Engineer: The target is the bacterial potassium binding protein Kbp: MSNEEGIAGGAGMEGAAGGAGKTERTYVVQSGDTLSKIAKQYYGDANKYMDIFNANKDKLSDPDKIQVGQELIIP
The starting nanobody, numbered sequentially along its chain, is: EVQLQASGGGFVQPGGSLRLSCAASGSDFSKLDMGWFRQAPGKEREFVSAILSDPGGISYYADSVKGRFTISRDNSKNTVYLQMNSLRAEDTATYYCAPINPGLAPGEKRYWGQGTQVTVSS

The two are predicted to dock like this:
């Protein structure tokens, strides 16, 4: 465990193999983010921005309004 | 430059139905993701429903309206519709249609046209 970025320690592997049984991943909004940029990052498809909005309706009232520091569920 | 005209509001009893229309002019409507929003007096405007620009149109709904409202679009008429069934007093608001701009920069404002008033009261 020599990683200092707050990433959970592991075998040093990246990939989708972890998280069996976990259905929720999150992302903390950074300066300059939009839902379309986040969707592009996680899905490779900016047009999936509404999927992120729909998973976070408790926090978001408008797909075009997110705030730095918000923690969003990435479904 | 898109101009949007929402219409079809009115007074209705609880359990009733209304169909809202949003006619667009100017820009290429068929390429716009479109949304319905509503605002009650003293409250912030909130999302109601969206329909994406894909011809098969993926639709989204706020939890409070899911199962009661249906969004649709007719690209040949440059129009989005909101069929509202089983209306409740809490649906009372001014309803607005607007393009959804997922690349909107922080601090940019969405253009809001005139709304149409929906009043649900017994």
């Amino acid at each position: 465990m020599s990683n200092e970025e707050g990433i959970a320690g592991g075998a040093g592997m990246e990939g989708a193999a972890g998280g069996a049984g976990k259905t929720e991943r999150t992302y903390v909004v950074q300066s300059g983010d939009t839902l379309s940029k986040i969707a592009k990052q996680y899905y490779g498809d900016a047009n999936k921005y509404m999927d992120i909005f729909n998973a976070n309706k408790d926090k978001l009232s408008d797909p075009d309004k997110i705030q730095v520091g918000q923690e969003l569920i990435i479904p | 430059e898109v101009q949007l005209q929402a219409s079809g509001g009115g007074f209705v009893q609880p359990g009733g139905s209304l169909r809202l229309s949003c006619a667009a002019s100017g820009s290429d409507f068929s390429k716009l993701d479109m949304g319905w929003f509503r605002q009650a007096p003293g409250k912030e405007r909130e999302f109601v429903s969206a329909i994406l620009s894909d011809p098969g149109g993926i639709s989204y709904y706020a939890d409070s309206v899911k199962g009661r409202f249906t969004i649709s679009r007719d690209n040949s008429k440059n129009t989005v519709y909101l069929q509202m069934n089983s209306l409740r007093a809490e649906d009372t608001a001014t309803y607005y249609c607007a393009p959804i701009n997922p690349g909107l920069a922080p601090g940019e404002k969405r253009y809001w046209g005139q709304g149409t008033q929906v009043t649900v009261s017994s």

Analyst: All structures and binding effects here are computed, and none has been tested experimentally.

Engineer: With that nanobody as the template, would L52H in CDR2 improve our hit?

Analyst: No, it's a predicted setback. Binder L52 only grazes target N47, Y49 and M50, and histidine leaves no reliable pose. A polar ring may suit this partly hydrophobic spot poorly.

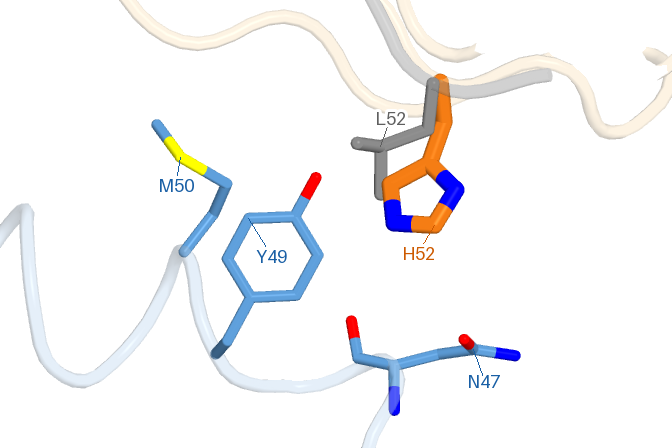
L52H overlaid on the template's pose near target N47, Y49 and M50, with the old side chain gray, the new orange and target residues blue. In every panel, a dashed line is a polar contact in that particular model; a bond that most other predictions lack is treated as absent in the text.

Engineer: Would N101G in CDR3 help or hurt?

Analyst: It should help greatly, and it becomes the template. Position 101 keeps its backbone hydrogen bond to target D64 and adds one to target S36. Binder G103 and L104 gain backbone bonds to D64, and L104 meets target K65, though binder F47 and P102 lose some packing. Glycine's flexibility and lack of a side chain probably let the loop settle closer.

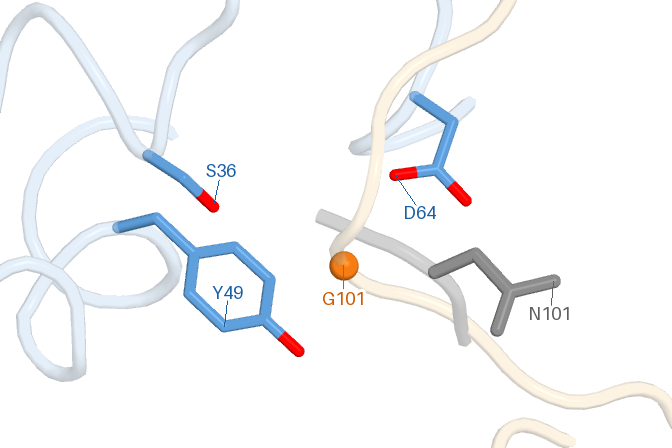
N101G with target S36, Y49 and D64.

Engineer: Does L104T make the binder stickier?

Analyst: No, much less sticky in the prediction. Threonine still touches target D64 but loses leucine's backbone bond to it and the packing against target K65. Binder G101 and G103 each lose a bond too. A short, branched side chain seems unable to support the loop.

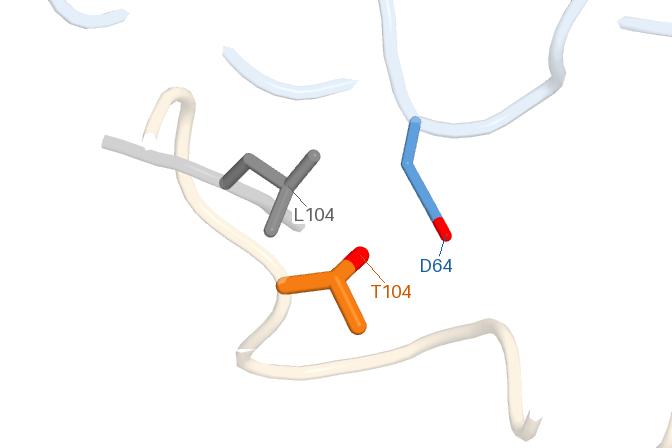
L104T by target D64, with the old binder overlaid on the new pose.

Engineer: If we introduce L52T, D54E and R110I, should we expect improvement?

Analyst: No, expect a steep decline, with no dependable pose. In the template, binder L52 rests against target Y49, D54 has no steady contact, and R110 forms salt bridges with target D62 and D64. Isoleucine cannot pair with those acids, a plausible cause, though this step doesn't isolate it.

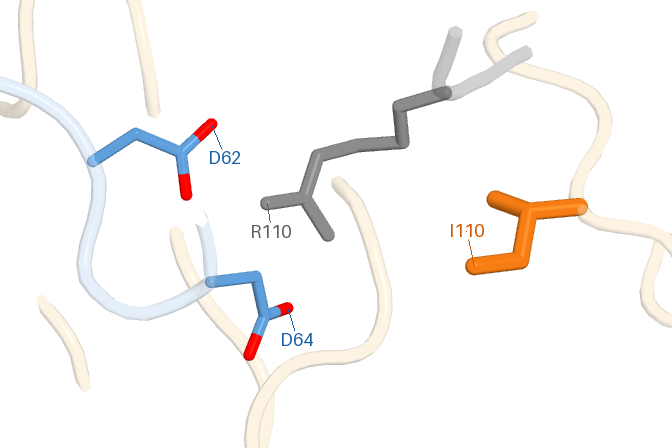
R110I overlaid on the template's pose beside target D62 and D64.

Engineer: What is the impact of I100L in CDR3?

Analyst: Predicted binding strength decreases sharply. Both residues contact target Y49 and P63, and binder F47 and A50 even gain packing. But binder G103 loses its bond to target D64, and L104 leaves target K65. Moving the side chain's branch point may disturb the loop beyond it.

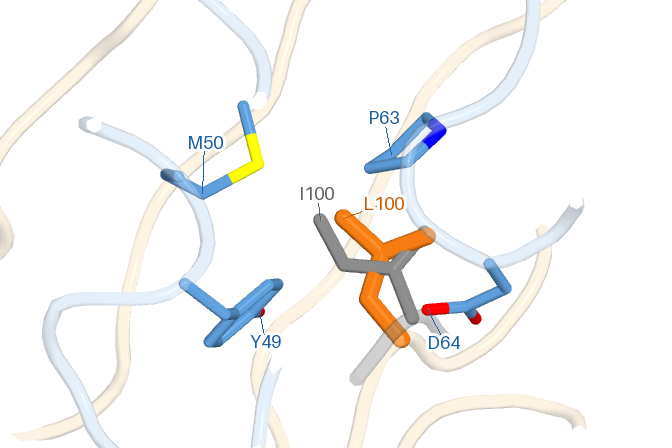
I100L with target Y49, M50, P63 and D64.

Engineer: Is the variant with D33I, D54N and P102H worth pursuing?

Analyst: No, it's predicted to bind far worse and has no convincing pose. Binder D33, in CDR1, hydrogen-bonds to target Y49, which an isoleucine side chain cannot do. Binder D54 and P102 make little contact, but any of these replacements could contribute.

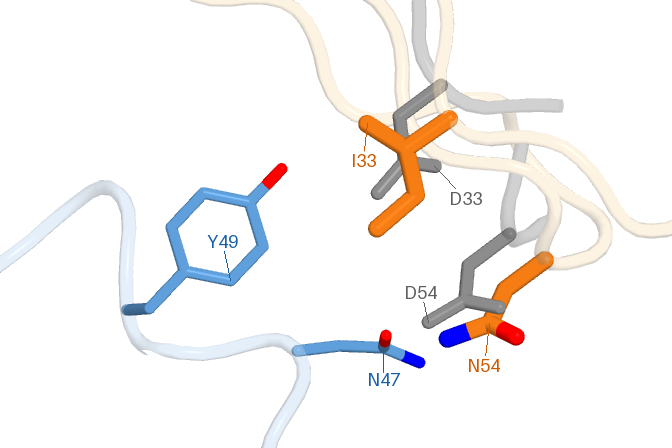
D33I and D54N with target N47 and Y49.

Engineer: Would swapping the template for G101W improve our hit?

Analyst: No, it's a large predicted setback, without a reliable pose. Glycine's backbone bonds to target S36 and D64 need a close approach, which a bulky indole probably blocks.

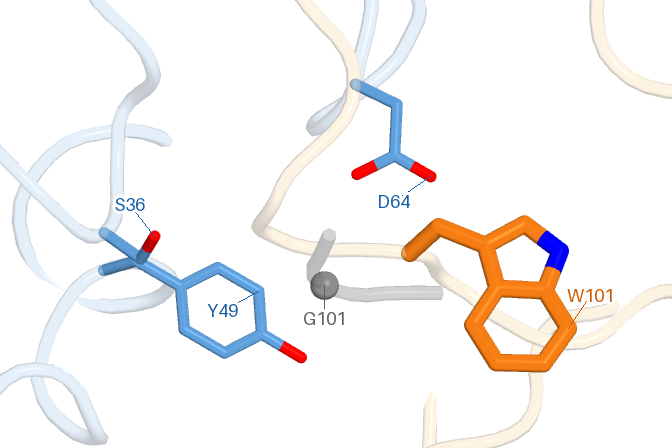
G101W with target S36, Y49 and D64.

Engineer: Would G56S in CDR2 help or hurt?

Analyst: Neither, really, as modelled. Glycine and serine both lack a steady target contact here, so the template stays.

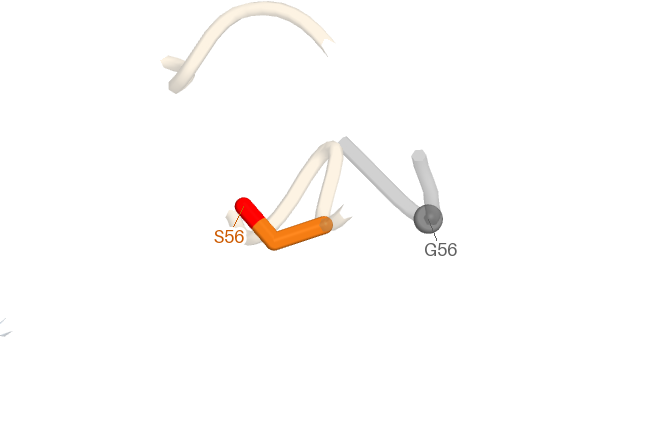
G56S, with no target residue close enough to draw.

Engineer: Do A50Y, P102K and L104K together make it stickier?

Analyst: No, far less sticky by prediction, with no trustworthy pose. Binder A50 only brushes target M50, as P102 does target T34 and D64. Tyrosine may crowd the interface, and lysine at 104 puts a positive charge where leucine lay against target K65. Their effects can't be separated.

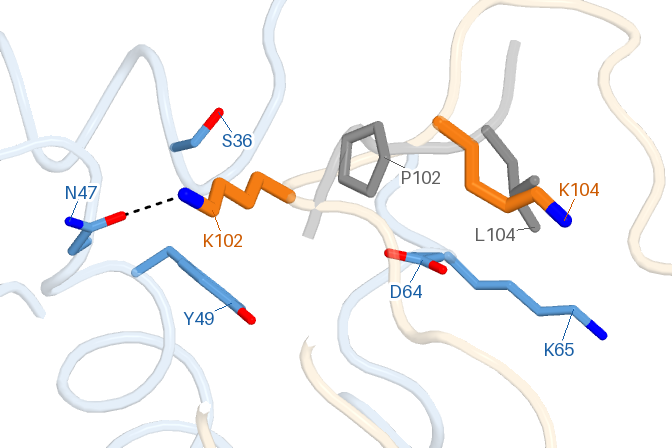
P102K and L104K with target S36, N47, Y49, D64 and K65.

Engineer: Should we expect G103V to improve the binder?

Analyst: No, expect a large decline. Glycine's backbone bonds to target D64, whereas valine makes no steady contact. Binder G101 also loses target S36, and L104 loses its backbone bond and its contact with target K65. The loop may need a backbone shape that valine resists.

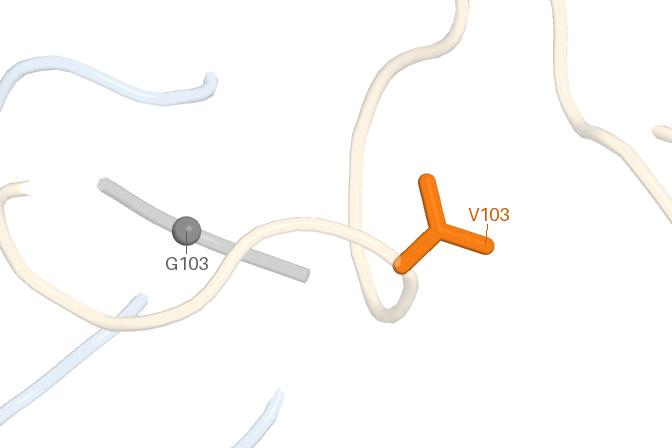
G103V, with the old binder overlaid on the new pose and no target residue close enough to draw.

Engineer: What is the impact of L32I, G57Y and P102A together?

Analyst: Computed binding strength is essentially unaffected, so none is kept. Binder positions 32 and 57 have no steady contact before or after. Alanine at 102, which has the backbone NH that proline lacks, bonds to target D64, and binder A50 meets target M50, without net benefit.

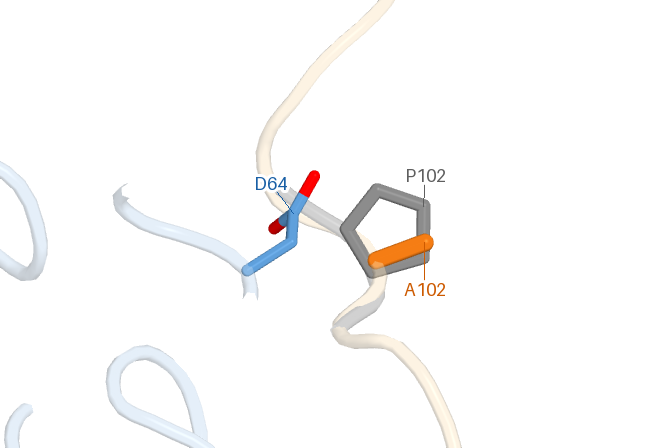
P102A with target D64.

Engineer: Is combining A50F, L104A and R110V worth pursuing?

Analyst: No, it should bind far worse, and no credible pose emerges. These replacements add bulk by target M50, trim the leucine lying against target D64 and K65, and remove the charge pairing with target D62 and D64. Any of them could matter.

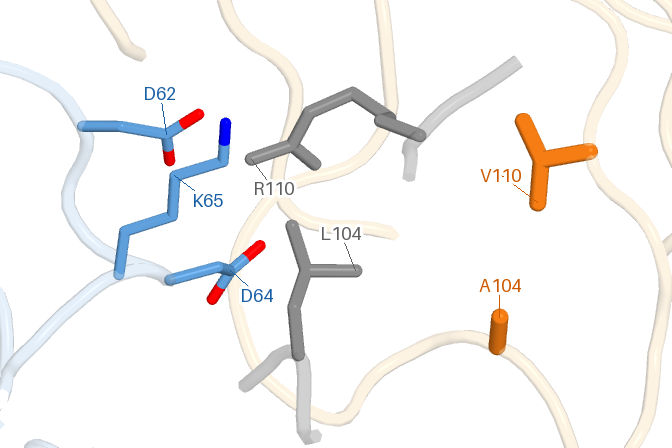
R110V and L104A overlaid on the template's pose near target D62, D64 and K65.

Engineer: Would swapping in L52Y improve our hit?

Analyst: No, it's a predicted setback. Leucine leans on target Y49, while tyrosine also reaches target N47 and M50 and hydrogen-bonds to their backbones. Yet binder F47 loses its backbone bond to target S61. As with histidine, a ring may fit awkwardly here, with local gains offset elsewhere.

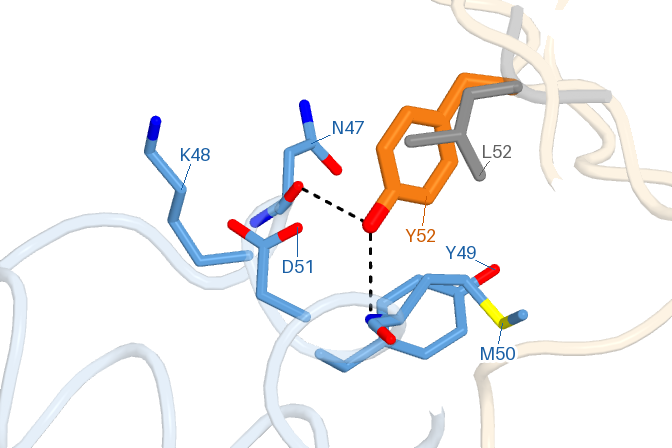
L52Y with target N47, K48, Y49, M50 and D51.

Engineer: Would G56S, G57Y and I58P together help or hurt?

Analyst: They should help greatly, and all three enter the template. None of these CDR2 positions had a steady contact. Now binder Y57 hydrogen-bonds to target D45 and lies against D45 and N47, while binder A50 and L52 gain packing. Binder S56 and P58 still make no steady contact. Since G56S alone and the earlier combination containing G57Y changed little, proline may stiffen the loop and aim the tyrosine, but no step isolates that.

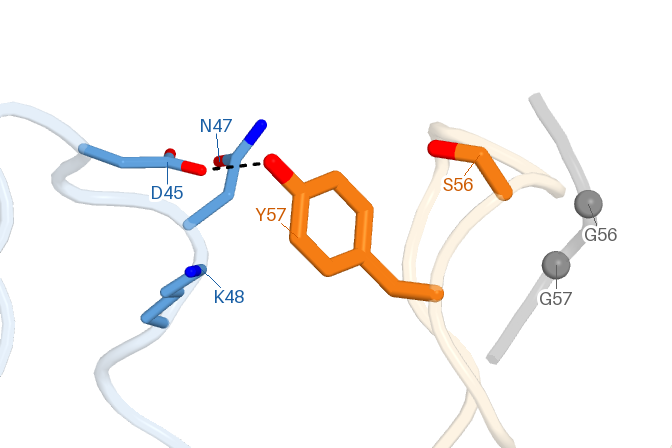
G57Y and G56S near target D45, N47 and K48, with the old binder overlaid on the new pose.

Engineer: Does G101F make this template stickier?

Analyst: No, much less sticky in the model. Phenylalanine keeps the backbone bond to target D64 but loses the one to S36. Binder P102 gains contacts, while G103 and L104 lose their bonds to D64. Like asparagine and tryptophan, it probably takes room the loop needs.

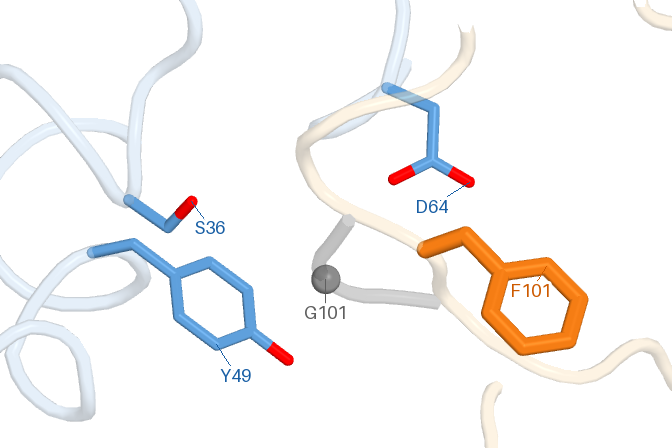
G101F with target S36, Y49 and D64.

Engineer: If we introduce L32I alone, should we expect improvement?

Analyst: No, expect a decline. Neither residue at this CDR1 position steadily touches the target, yet binder G101, G103 and L104 lose backbone bonds, and binder K66 comes near the like-charged target K57. Direct contacts don't explain this shift.

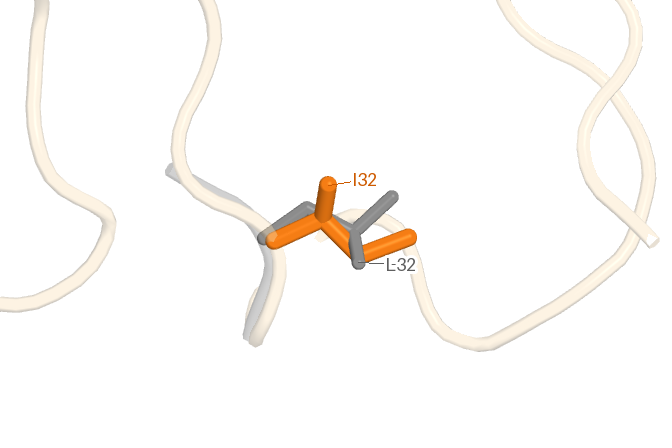
L32I, with no target residue close enough to draw.

Engineer: Which design comes out best?

Analyst: The one carrying N101G, G56S, G57Y and I58P, predicted to bind far better than the start: EVQLQASGGGFVQPGGSLRLSCAASGSDFSKLDMGWFRQAPGKEREFVSAILSDPSYPSYYADSVKGRFTISRDNSKNTVYLQMNSLRAEDTATYYCAPIGPGLAPGEKRYWGQGTQVTVSS

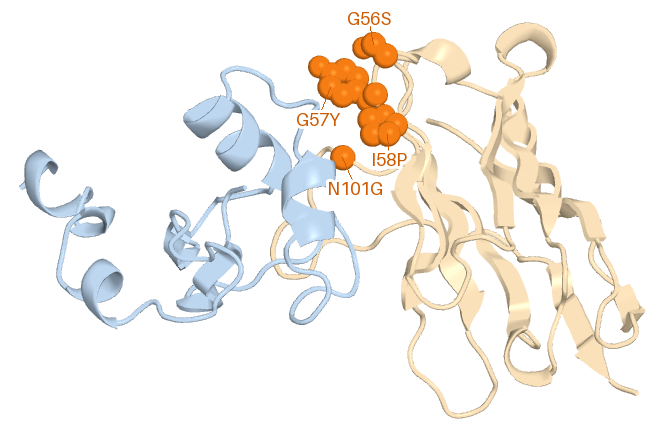
The final complex, with the target pale blue, the binder pale orange and side chains that differ from the start as orange spheres.

Engineer: What does this target want from a binder?

Analyst: The predictions favor a CDR3 backbone fitted closely around target D64, with glycines at binder 101 and 103, isoleucine at 100 and leucine at 104. Binder R110 supplies positive charge for target D62 and D64.

Binder F37, F47 and Y60 in the framework offer aromatic surfaces to target P63, F53 and M50. Polar contacts join binder D33 to target Y49, binder Y60 to target D51, and binder D63 and the Y61 backbone to target K57. In CDR2, the models favor leucine at 52 and a tyrosine at 57, accompanied by S56 and P58, reaching target D45 and N47.

They disfavor bulk at binder 101 or 103, rings at 52, threonine at 104, and even the mild swaps I100L and L32I. Enlarging A50 or replacing D33 or R110 looks risky too, though that evidence comes only from combined replacements.